Scientist: The target is archaeal elongation factor 1-beta: MAKVGVVYKVYPKQDVDADTLMGKIKSELSPVSISAEDIAFGIKVIKAFFTYDDSEQGSSTMEEKLNGIDGVAQVEVDEESLI

The starting antibody Fv, numbered sequentially along each chain, with H: and L: marking heavy and light residues and target residues unprefixed, is: VH: EVQLVESGGGLVQPGGSLRLSCAASGFTLKKQEMNWVRQAPGKGLEWVGEIRGIRNKYTTHYAESVKGRFTISRDDSKNSLYLQMNSLKTEDTAVYYCARFPKLIIPSDNTEPPSEPWGQGTTVTVSS VL: DIVMTQTPLSLSVTPGQPASISCKSSQSLLDSLGITYLNWVLQKPGQSPQRLIYEASNRDSGVPDRFSGSGSGTDFTLKISRVEAEDVGVYYCMQYRDLYTFGQGTKLEIK

Predicted complex (target, then binder):
Amino acid sequence: MAKVGVVYKVYPKQDVDADTLMGKIKSELSPVSISAEDIAFGIKVIKAFFTYDDSEQGSSTMEEKLNGIDGVAQVEVDEESLI
Amino acid sequence: EVQLVESGGGLVQPGGSLRLSCAASGFTLKKQEMNWVRQAPGKGLEWVGEIRGIRNKYTTHYAESVKGRFTISRDDSKNSLYLQMNSLKTEDTAVYYCARFPKLIIPSDNTEPPSEPWGQGTTVTVSS
Amino acid sequence: DIVMTQTPLSLSVTPGQPASISCKSSQSLLDSLGITYLNWVLQKPGQSPQRLIYEASNRDSGVPDRFSGSGSGTDFTLKISRVEAEDVGVYYCMQYRDLYTFGQGTKLEIK
């Protein structure tokens, strides 16, 4: 039984409130944990931690889901761990 | 059983080159971040460098003491990790370990933490 | 660059007595997700290193409950409530928030 943990960085679009976007991500995708970090004055990035069973489809699907949320400009993989 | 086995250590002159290998069994390297750590005789552990998994495009990072001289690579088809060491110095004399350092812990609803396998080490001696 | 400082560097303990090892980081090891990137590693004589504690306070599989880790931010402690002969070795803290750094190590001996 292998699981994958992935931390994504989610960048809001210009003029999108990060706390509002976090609420959307929480409600739609149910991350294990989620937070916002300041990266510059007035600019935040969202870090969201997810787990899935180890499959190519699961990891790929989550990036697509995150990119599909209204207000998301960009998604990056920050950390990945296979267990 | 998860296992890492290093090989390729030996005696080499200063300025020489050596390539270390690390064979993994019991798990697949493809998505794993892998690390090299060394230990000079009678000294503590020193991180040497990392190579990240396929989703992070196999990017590498190195300790300042080896940057520009050492190169980490992997061959996922052989489930193997490599350390190419060039321009070797006497201070590079050490036992070299490969290891998997998981950074994320899955919330425990019924799981153990991911393992942190270390190999048994291979000895590199840089001496005239 | 995160510097890790361990104290003491050597510790001699009578069997059955407690031991305590301190580790301090030059920067916080706690991230915004609440993860503390601090492990304790033990290298027994003649052996490869092995993880003992992960995320500051969680025992790895098979580690006796006489071992406990605590601390947050920059100050961390490993305690052994009752030292046994099998606990001899060198203990390292390791940060993994920004690449990897080991402390200098603490050699535990039985007197």

Colleague: Every structure and outcome here is a computed prediction, with nothing measured.

Scientist: The first mutant has phenylalanine in place of H:Leu104 and glutamine in place of L:Leu33. The CDR-H3 leucine sits against Gly5, Val6, Val7, Phe49 and Glu79 through Ser81, the CDR-L1 leucine against Val7, Ser33, Ile34 and Lys47. Does the binder hold on any differently?

Colleague: Yes, it is predicted to lose hold, so the start remains the working design. No reliable pose emerges. Extra bulk at one site or polarity at the other could be responsible.

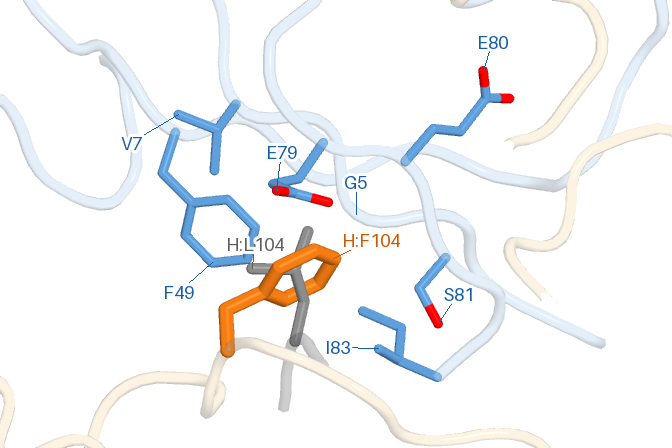
Phenylalanine in place of H:Leu104 near Val7, Phe49 and Ser81, with the old side chain gray, the new one orange and target residues blue. These views use one predicted model apiece and draw its polar contacts as dashes; the text goes by what most predictions agree on, which may be fewer bonds.

Scientist: What does proline in place of H:Ile106, which rests on Ile83 from CDR-H3, do to the interaction?

Colleague: It tightens the predicted interaction and enters the working design. Proline still meets Ile83. H:Arg55 trades its Glu63 salt bridge for one with Asp54 and adds a backbone hydrogen bond to Glu80, while H:Lys31 loses its Asp54 bridge. Proline restricts the backbone, which may steady the loop in a useful shape.

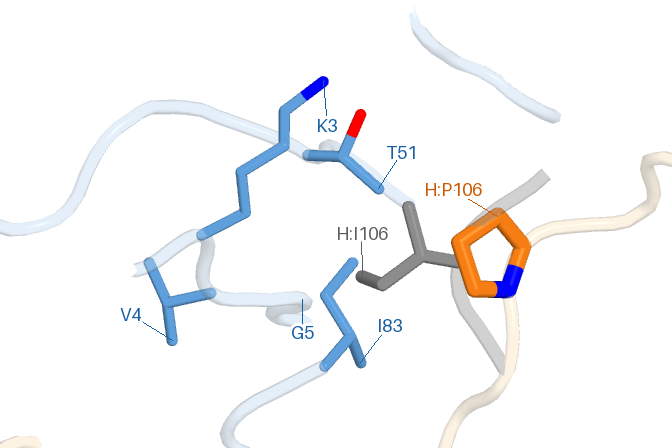
Proline in place of H:Ile106, near Gly5, Thr51 and Ile83.

Scientist: Next is leucine in place of H:Thr28, a CDR-H1 residue with no lasting target contact. Where does it land relative to the working design?

Colleague: Below it in the predictions, so threonine stays. Leucine finds no steady partner either. H:Lys31 regains its Asp54 bridge and H:Arg55 settles against Ser59, so the contacts don't explain the decline.

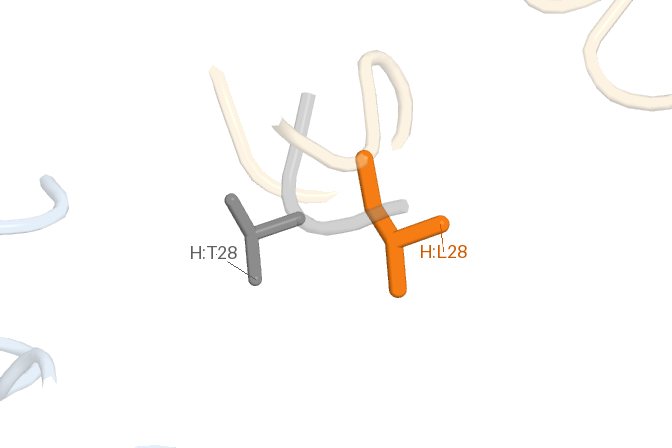
Leucine in place of H:Thr28, with the old binder laid onto the new pose and no target residue close enough to draw.

Scientist: With valine in place of H:Ile105, which only grazes Phe49 from CDR-H3, how well does the antibody bind?

Colleague: Probably better than before, by prediction, and valine is carried forward. It brushes Phe49 and Ile83, while H:Lys31 now lies against Asp54 and forms a salt bridge with it. Valine keeps the beta branch with one carbon fewer, perhaps letting the loop settle more easily.

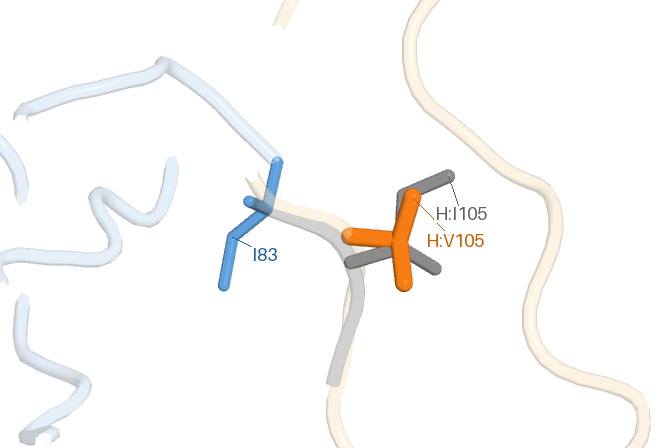
Valine in place of H:Ile105, beside Ile83.

Scientist: Take histidine in place of H:Arg52 with tyrosine in place of H:Pro114. The CDR-H2 arginine forms a salt bridge with Glu79 and hydrogen-bonds to the Asp78 backbone, and the CDR-H3 proline rests on Ile83. Does the hold change?

Colleague: Yes, the modelled hold is far weaker, and neither is kept. Both new residues lack steady contacts, the pose shifts, and H:Pro107 leaves Val32. Histidine, shorter and mostly neutral, probably suits this acidic patch poorly, but the bulky tyrosine could matter as much.

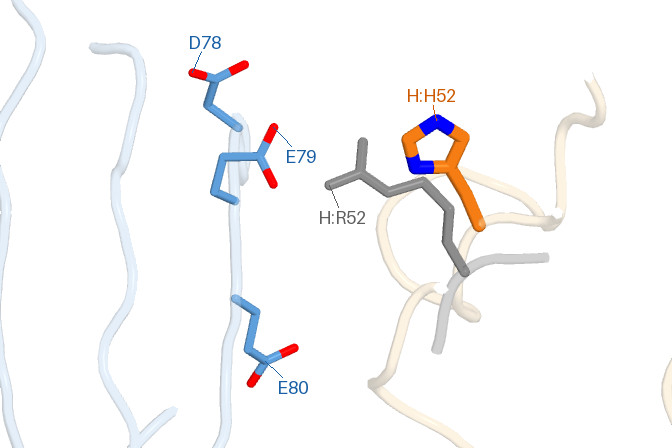
Histidine in place of H:Arg52, near Asp78, Glu79 and Glu80.

Scientist: What does threonine in place of H:Leu104 do to the interaction? That leucine spans the strand residues Gly5 through Val7, Phe49 and Glu79 through Ser81.

Colleague: It greatly loosens the computed interaction, so leucine stays. Threonine only skims Glu79, and the binder shifts, with H:Val105 and H:Pro106 moving onto Phe49 and the latter leaving Ile83. A small polar side chain probably cannot cover this largely nonpolar patch.

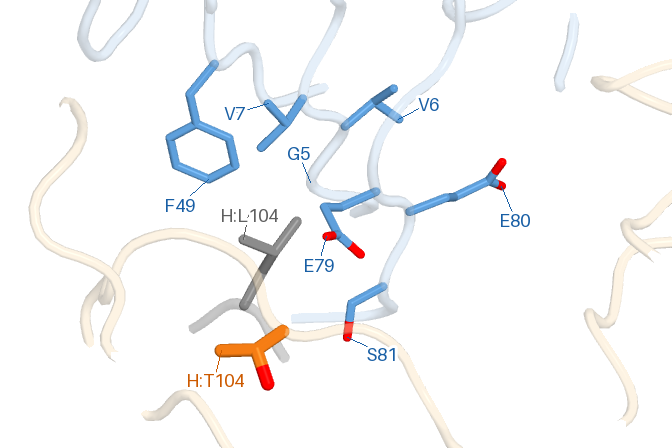
Threonine in place of H:Leu104, near Val7, Phe49 and Glu79.

Scientist: Where does tyrosine in place of L:Leu33 land, given the leucine's contacts with Val7, Ser33, Ile34 and Lys47?

Colleague: Far below the working design in predicted binding, and it is dropped. The pose is too uncertain to read contacts from. The site may fit a compact aliphatic group and lack room for a long, rigid ring.

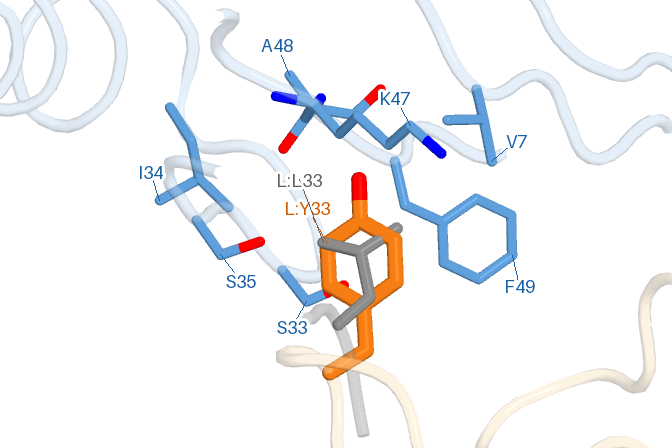
Tyrosine in place of L:Leu33, near Val7, Ser33, Ile34 and Lys47.

Scientist: Now phenylalanine in place of H:Asn56, with leucine in place of H:Pro102. The CDR-H2 asparagine hydrogen-bonds to the Val77 backbone, and the CDR-H3 proline just reaches Ser81. How well does this mutant bind?

Colleague: It is expected to bind better, and both replacements join the working design. Phenylalanine lies along Val77, Asp78, Glu79 and Glu80, while leucine lightly touches Ser81 and Leu82. H:Arg52 loses its bond to the Asp78 backbone, and H:Arg55 its Asp54 bridge. Even an acidic strand offers backbone and methylene groups for a ring to cover, which may outweigh those losses, though neither replacement can be credited alone.

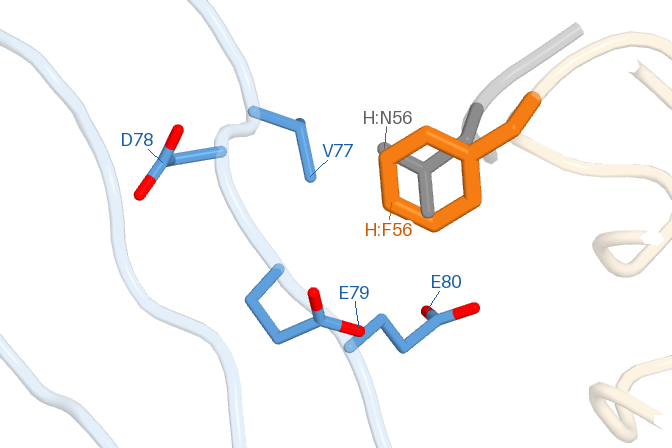
Phenylalanine in place of H:Asn56, alongside Val77 through Glu80.

Scientist: Suppose we put arginine in place of H:Leu104, which now has a backbone hydrogen bond to Ser81 besides its packing across the strands. Does the binder hold on differently?

Colleague: Yes, it loses much of its predicted hold, so the working design stands. Arginine keeps only Val7 and Phe49 and makes no salt bridge with the nearby glutamates. Its length and charge probably fit this patch badly.

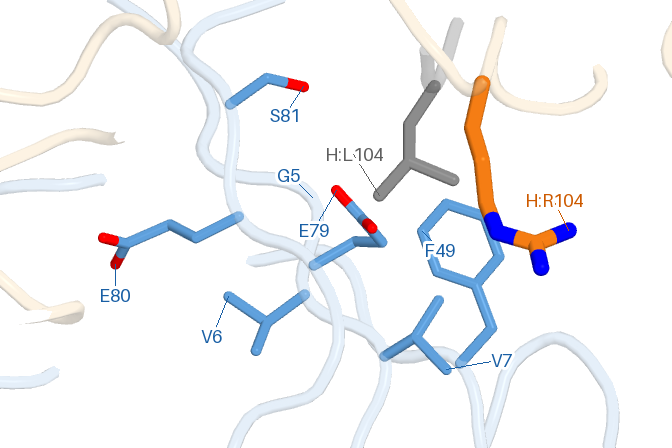
Arginine in place of H:Leu104, near Val7, Phe49, Glu79 and Glu80.

Scientist: And in this newer background, what does threonine in place of H:Leu104 do, starting from that same packing and Ser81 bond?

Colleague: It sharply loosens the modelled interaction and is set aside. Threonine keeps Phe49 and the backbone bond, and adds hydrogen bonds to Ser81 and the Gly5 backbone. Those apparently cannot repay the lost packing, perhaps because polar groups must give up bonds to water to form them.

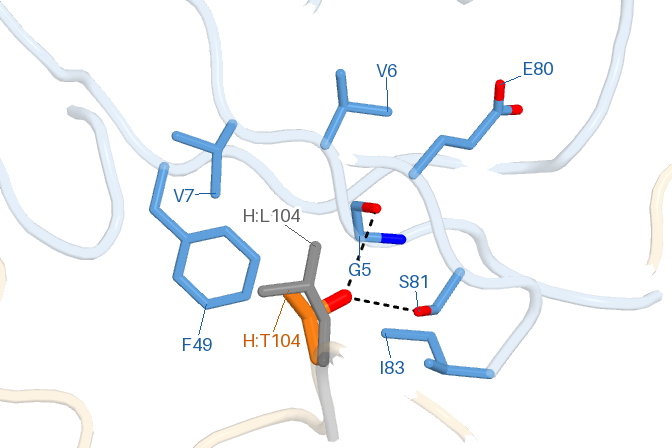
Threonine in place of H:Leu104, near Gly5, Phe49 and Ser81.

Scientist: Where does isoleucine in place of H:Leu104 land? The leucine reaches from Val7 and Phe49 across to Ser81.

Colleague: Far below the working design, as computed, so leucine remains. Isoleucine retains Gly5 and Glu79 through Ser81, backbone bond included, but loses Val6, Val7 and Phe49. The two are isomers, which suggests that the position of the branch matters here as well as hydrophobicity.

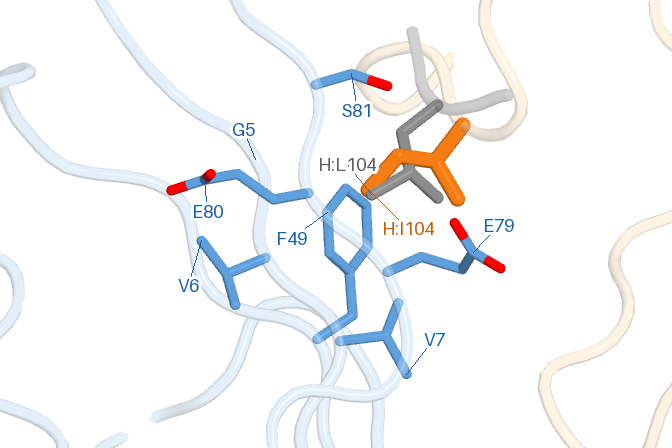
Isoleucine in place of H:Leu104, near Gly5, Val7, Phe49 and Ser81.

Scientist: Consider threonine in place of L:Ser32 in CDR-L1. The serine hydrogen-bonds to Ser35 and Glu37, leans on Glu37, and has a backbone bond to Ser35. How well does that bind?

Colleague: Probably about as well as before, the prediction says, and serine stays. Threonine keeps just a hydrogen bond to Ser35. Their shared hydroxyl may be enough, with the Glu37 contacts contributing little.

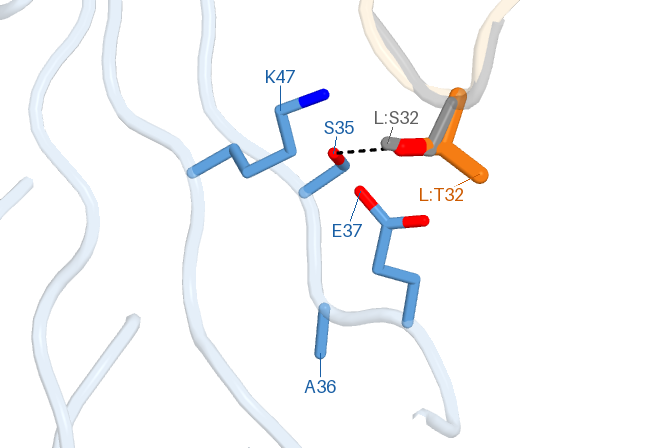
Threonine in place of L:Ser32, near Ser35, Glu37 and Lys47.

Scientist: With leucine in place of H:Pro114, which sits against the terminal Ile83, is the hold any different?

Colleague: Not really; the predicted hold is much the same, and proline remains. Leucine reaches both Leu82 and Ile83, but H:Lys31 loses Leu82, and H:Leu104 loses Val6 and Glu80. The gain and losses may cancel.

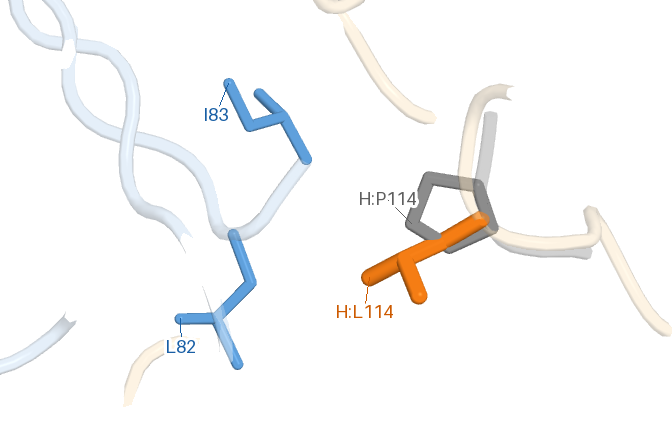
Leucine in place of H:Pro114, beside Leu82 and Ile83.

Scientist: What happens to the interaction with valine in place of H:Gln32 and methionine in place of H:Pro114? The CDR-H1 glutamine contacts Leu82, and the proline Ile83.

Colleague: Nothing notable; the computed interaction holds, and neither is adopted. Methionine covers Leu82 and Ile83, while valine hardly reaches Leu82. H:Glu33 no longer sits near the like-charged Glu79, but H:Lys31 loses Leu82 and H:Leu104 loses Val6. This edge seems tolerant, although opposing effects could be hidden in the pair.

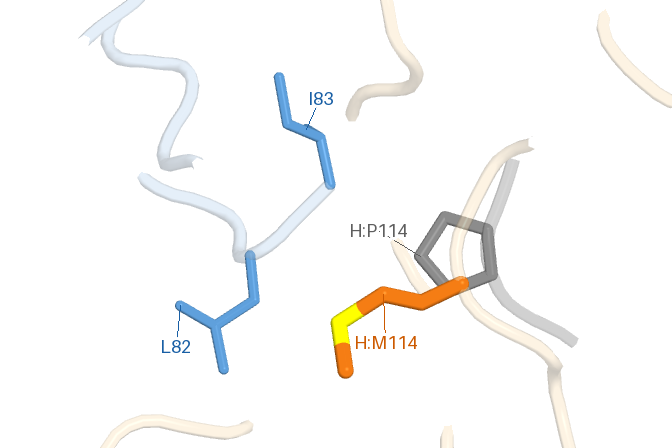
Methionine in place of H:Pro114, beside Leu82 and Ile83.

Scientist: Next is lysine in place of H:Arg55 with tyrosine in place of H:Leu104. The CDR-H2 arginine bridges to Glu63 and Glu80, hydrogen-bonds to Tyr8 and Ser59, and lies against Val77 and Glu80. The leucine covers its patch around Val7 and Phe49. Where does this land?

Colleague: Far below the working design in the predictions, with no trustworthy pose, so both are dropped. Lysine keeps the charge but lacks arginine's broad hydrogen-bonding group, and tyrosine may crowd the patch. Their effects can't be separated.

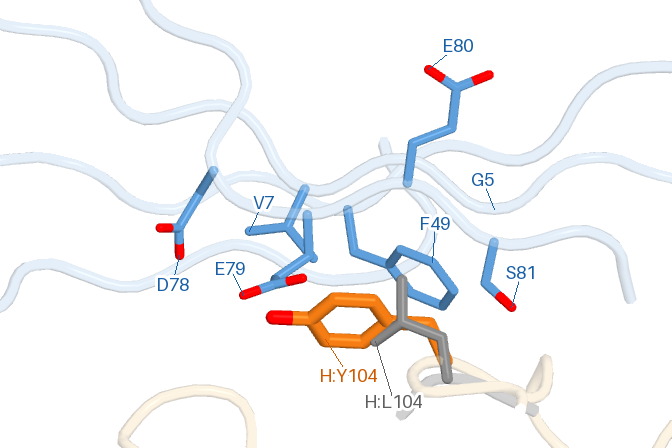
Tyrosine in place of H:Leu104, near Gly5, Val7, Phe49 and Glu79.

Scientist: How well does it bind with valine in place of H:Leu104, whose contacts include Gly5 through Val7, Phe49 and Glu79 through Ser81?

Colleague: Much less well, going by the prediction, and leucine is retained. Valine keeps Gly5, Val7, Phe49 and the backbone bond to Ser81, but no longer rests against Val6 or Glu79 through Ser81. It is probably too short to span the patch.

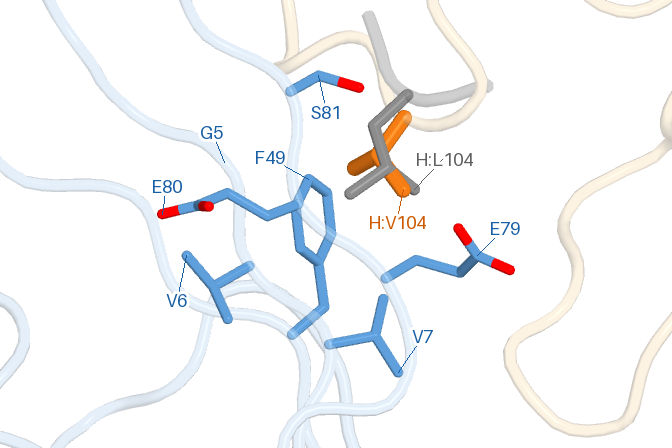
Valine in place of H:Leu104, near Gly5, Val7, Phe49 and Ser81.

Scientist: Does the hold change with glutamate in place of H:Leu104, where leucine touches Val7, Phe49, Glu79 and their neighbours?

Colleague: Yes, the expected hold is far weaker, and the working design is unchanged. There is no dependable pose, but burying a negative charge on a nonpolar patch beside Glu79 and Glu80 is likely to be costly.

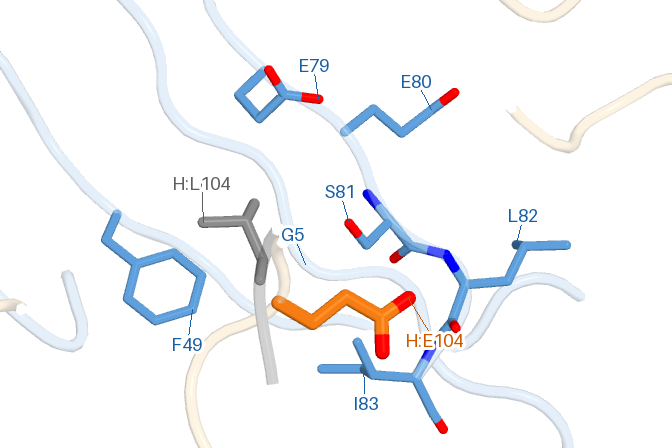
Glutamate in place of H:Leu104, laid onto the earlier design's pose near Phe49, Glu79 and Glu80.

Scientist: Which design ranks highest overall?

Colleague: The one with phenylalanine in place of H:Asn56, leucine in place of H:Pro102, valine in place of H:Ile105 and proline in place of H:Ile106. Its predicted binding is far better than the start's, and its modelled interface is moderately confident.

Its sequence is: VH: EVQLVESGGGLVQPGGSLRLSCAASGFTLKKQEMNWVRQAPGKGLEWVGEIRGIRFKYTTHYAESVKGRFTISRDDSKNSLYLQMNSLKTEDTAVYYCARFLKLVPPSDNTEPPSEPWGQGTTVTVSS VL: DIVMTQTPLSLSVTPGQPASISCKSSQSLLDSLGITYLNWVLQKPGQSPQRLIYEASNRDSGVPDRFSGSGSGTDFTLKISRVEAEDVGVYYCMQYRDLYTFGQGTKLEIK

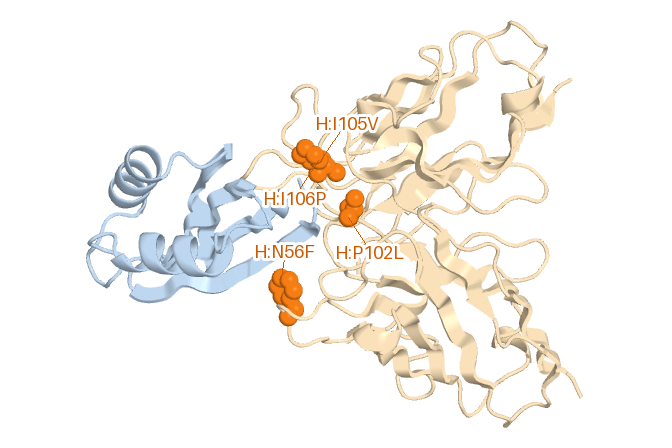
The whole final complex, with the target pale blue, the binder pale orange and side chains that differ from the start as orange spheres.

Scientist: So what does this target want from a binder?

Colleague: The predictions favor well-fitted nonpolar side chains on its strands, above all leucine at H:104 across Val7, Phe49 and Ser81, with leucine at L:33 near Val7 and Ile34. Along the acidic stretch, they favor keeping H:Arg52 at Glu79 and H:Arg55 at Glu63 and Glu80, with an aromatic ring at H:56, though the evidence for each comes from paired replacements. In CDR-H3 they prefer valine at H:105 and proline at H:106, the latter against Ile83. There is more freedom at H:114, which accepts leucine, and at L:32, which accepts threonine.

They argue against tyrosine at L:33, leucine at H:28, and shorter, differently branched, polar or charged residues at H:104. Aromatics there also fare poorly, though only paired replacements speak to that. At that position, the predictions favor leucine's shape over added hydrogen bonds.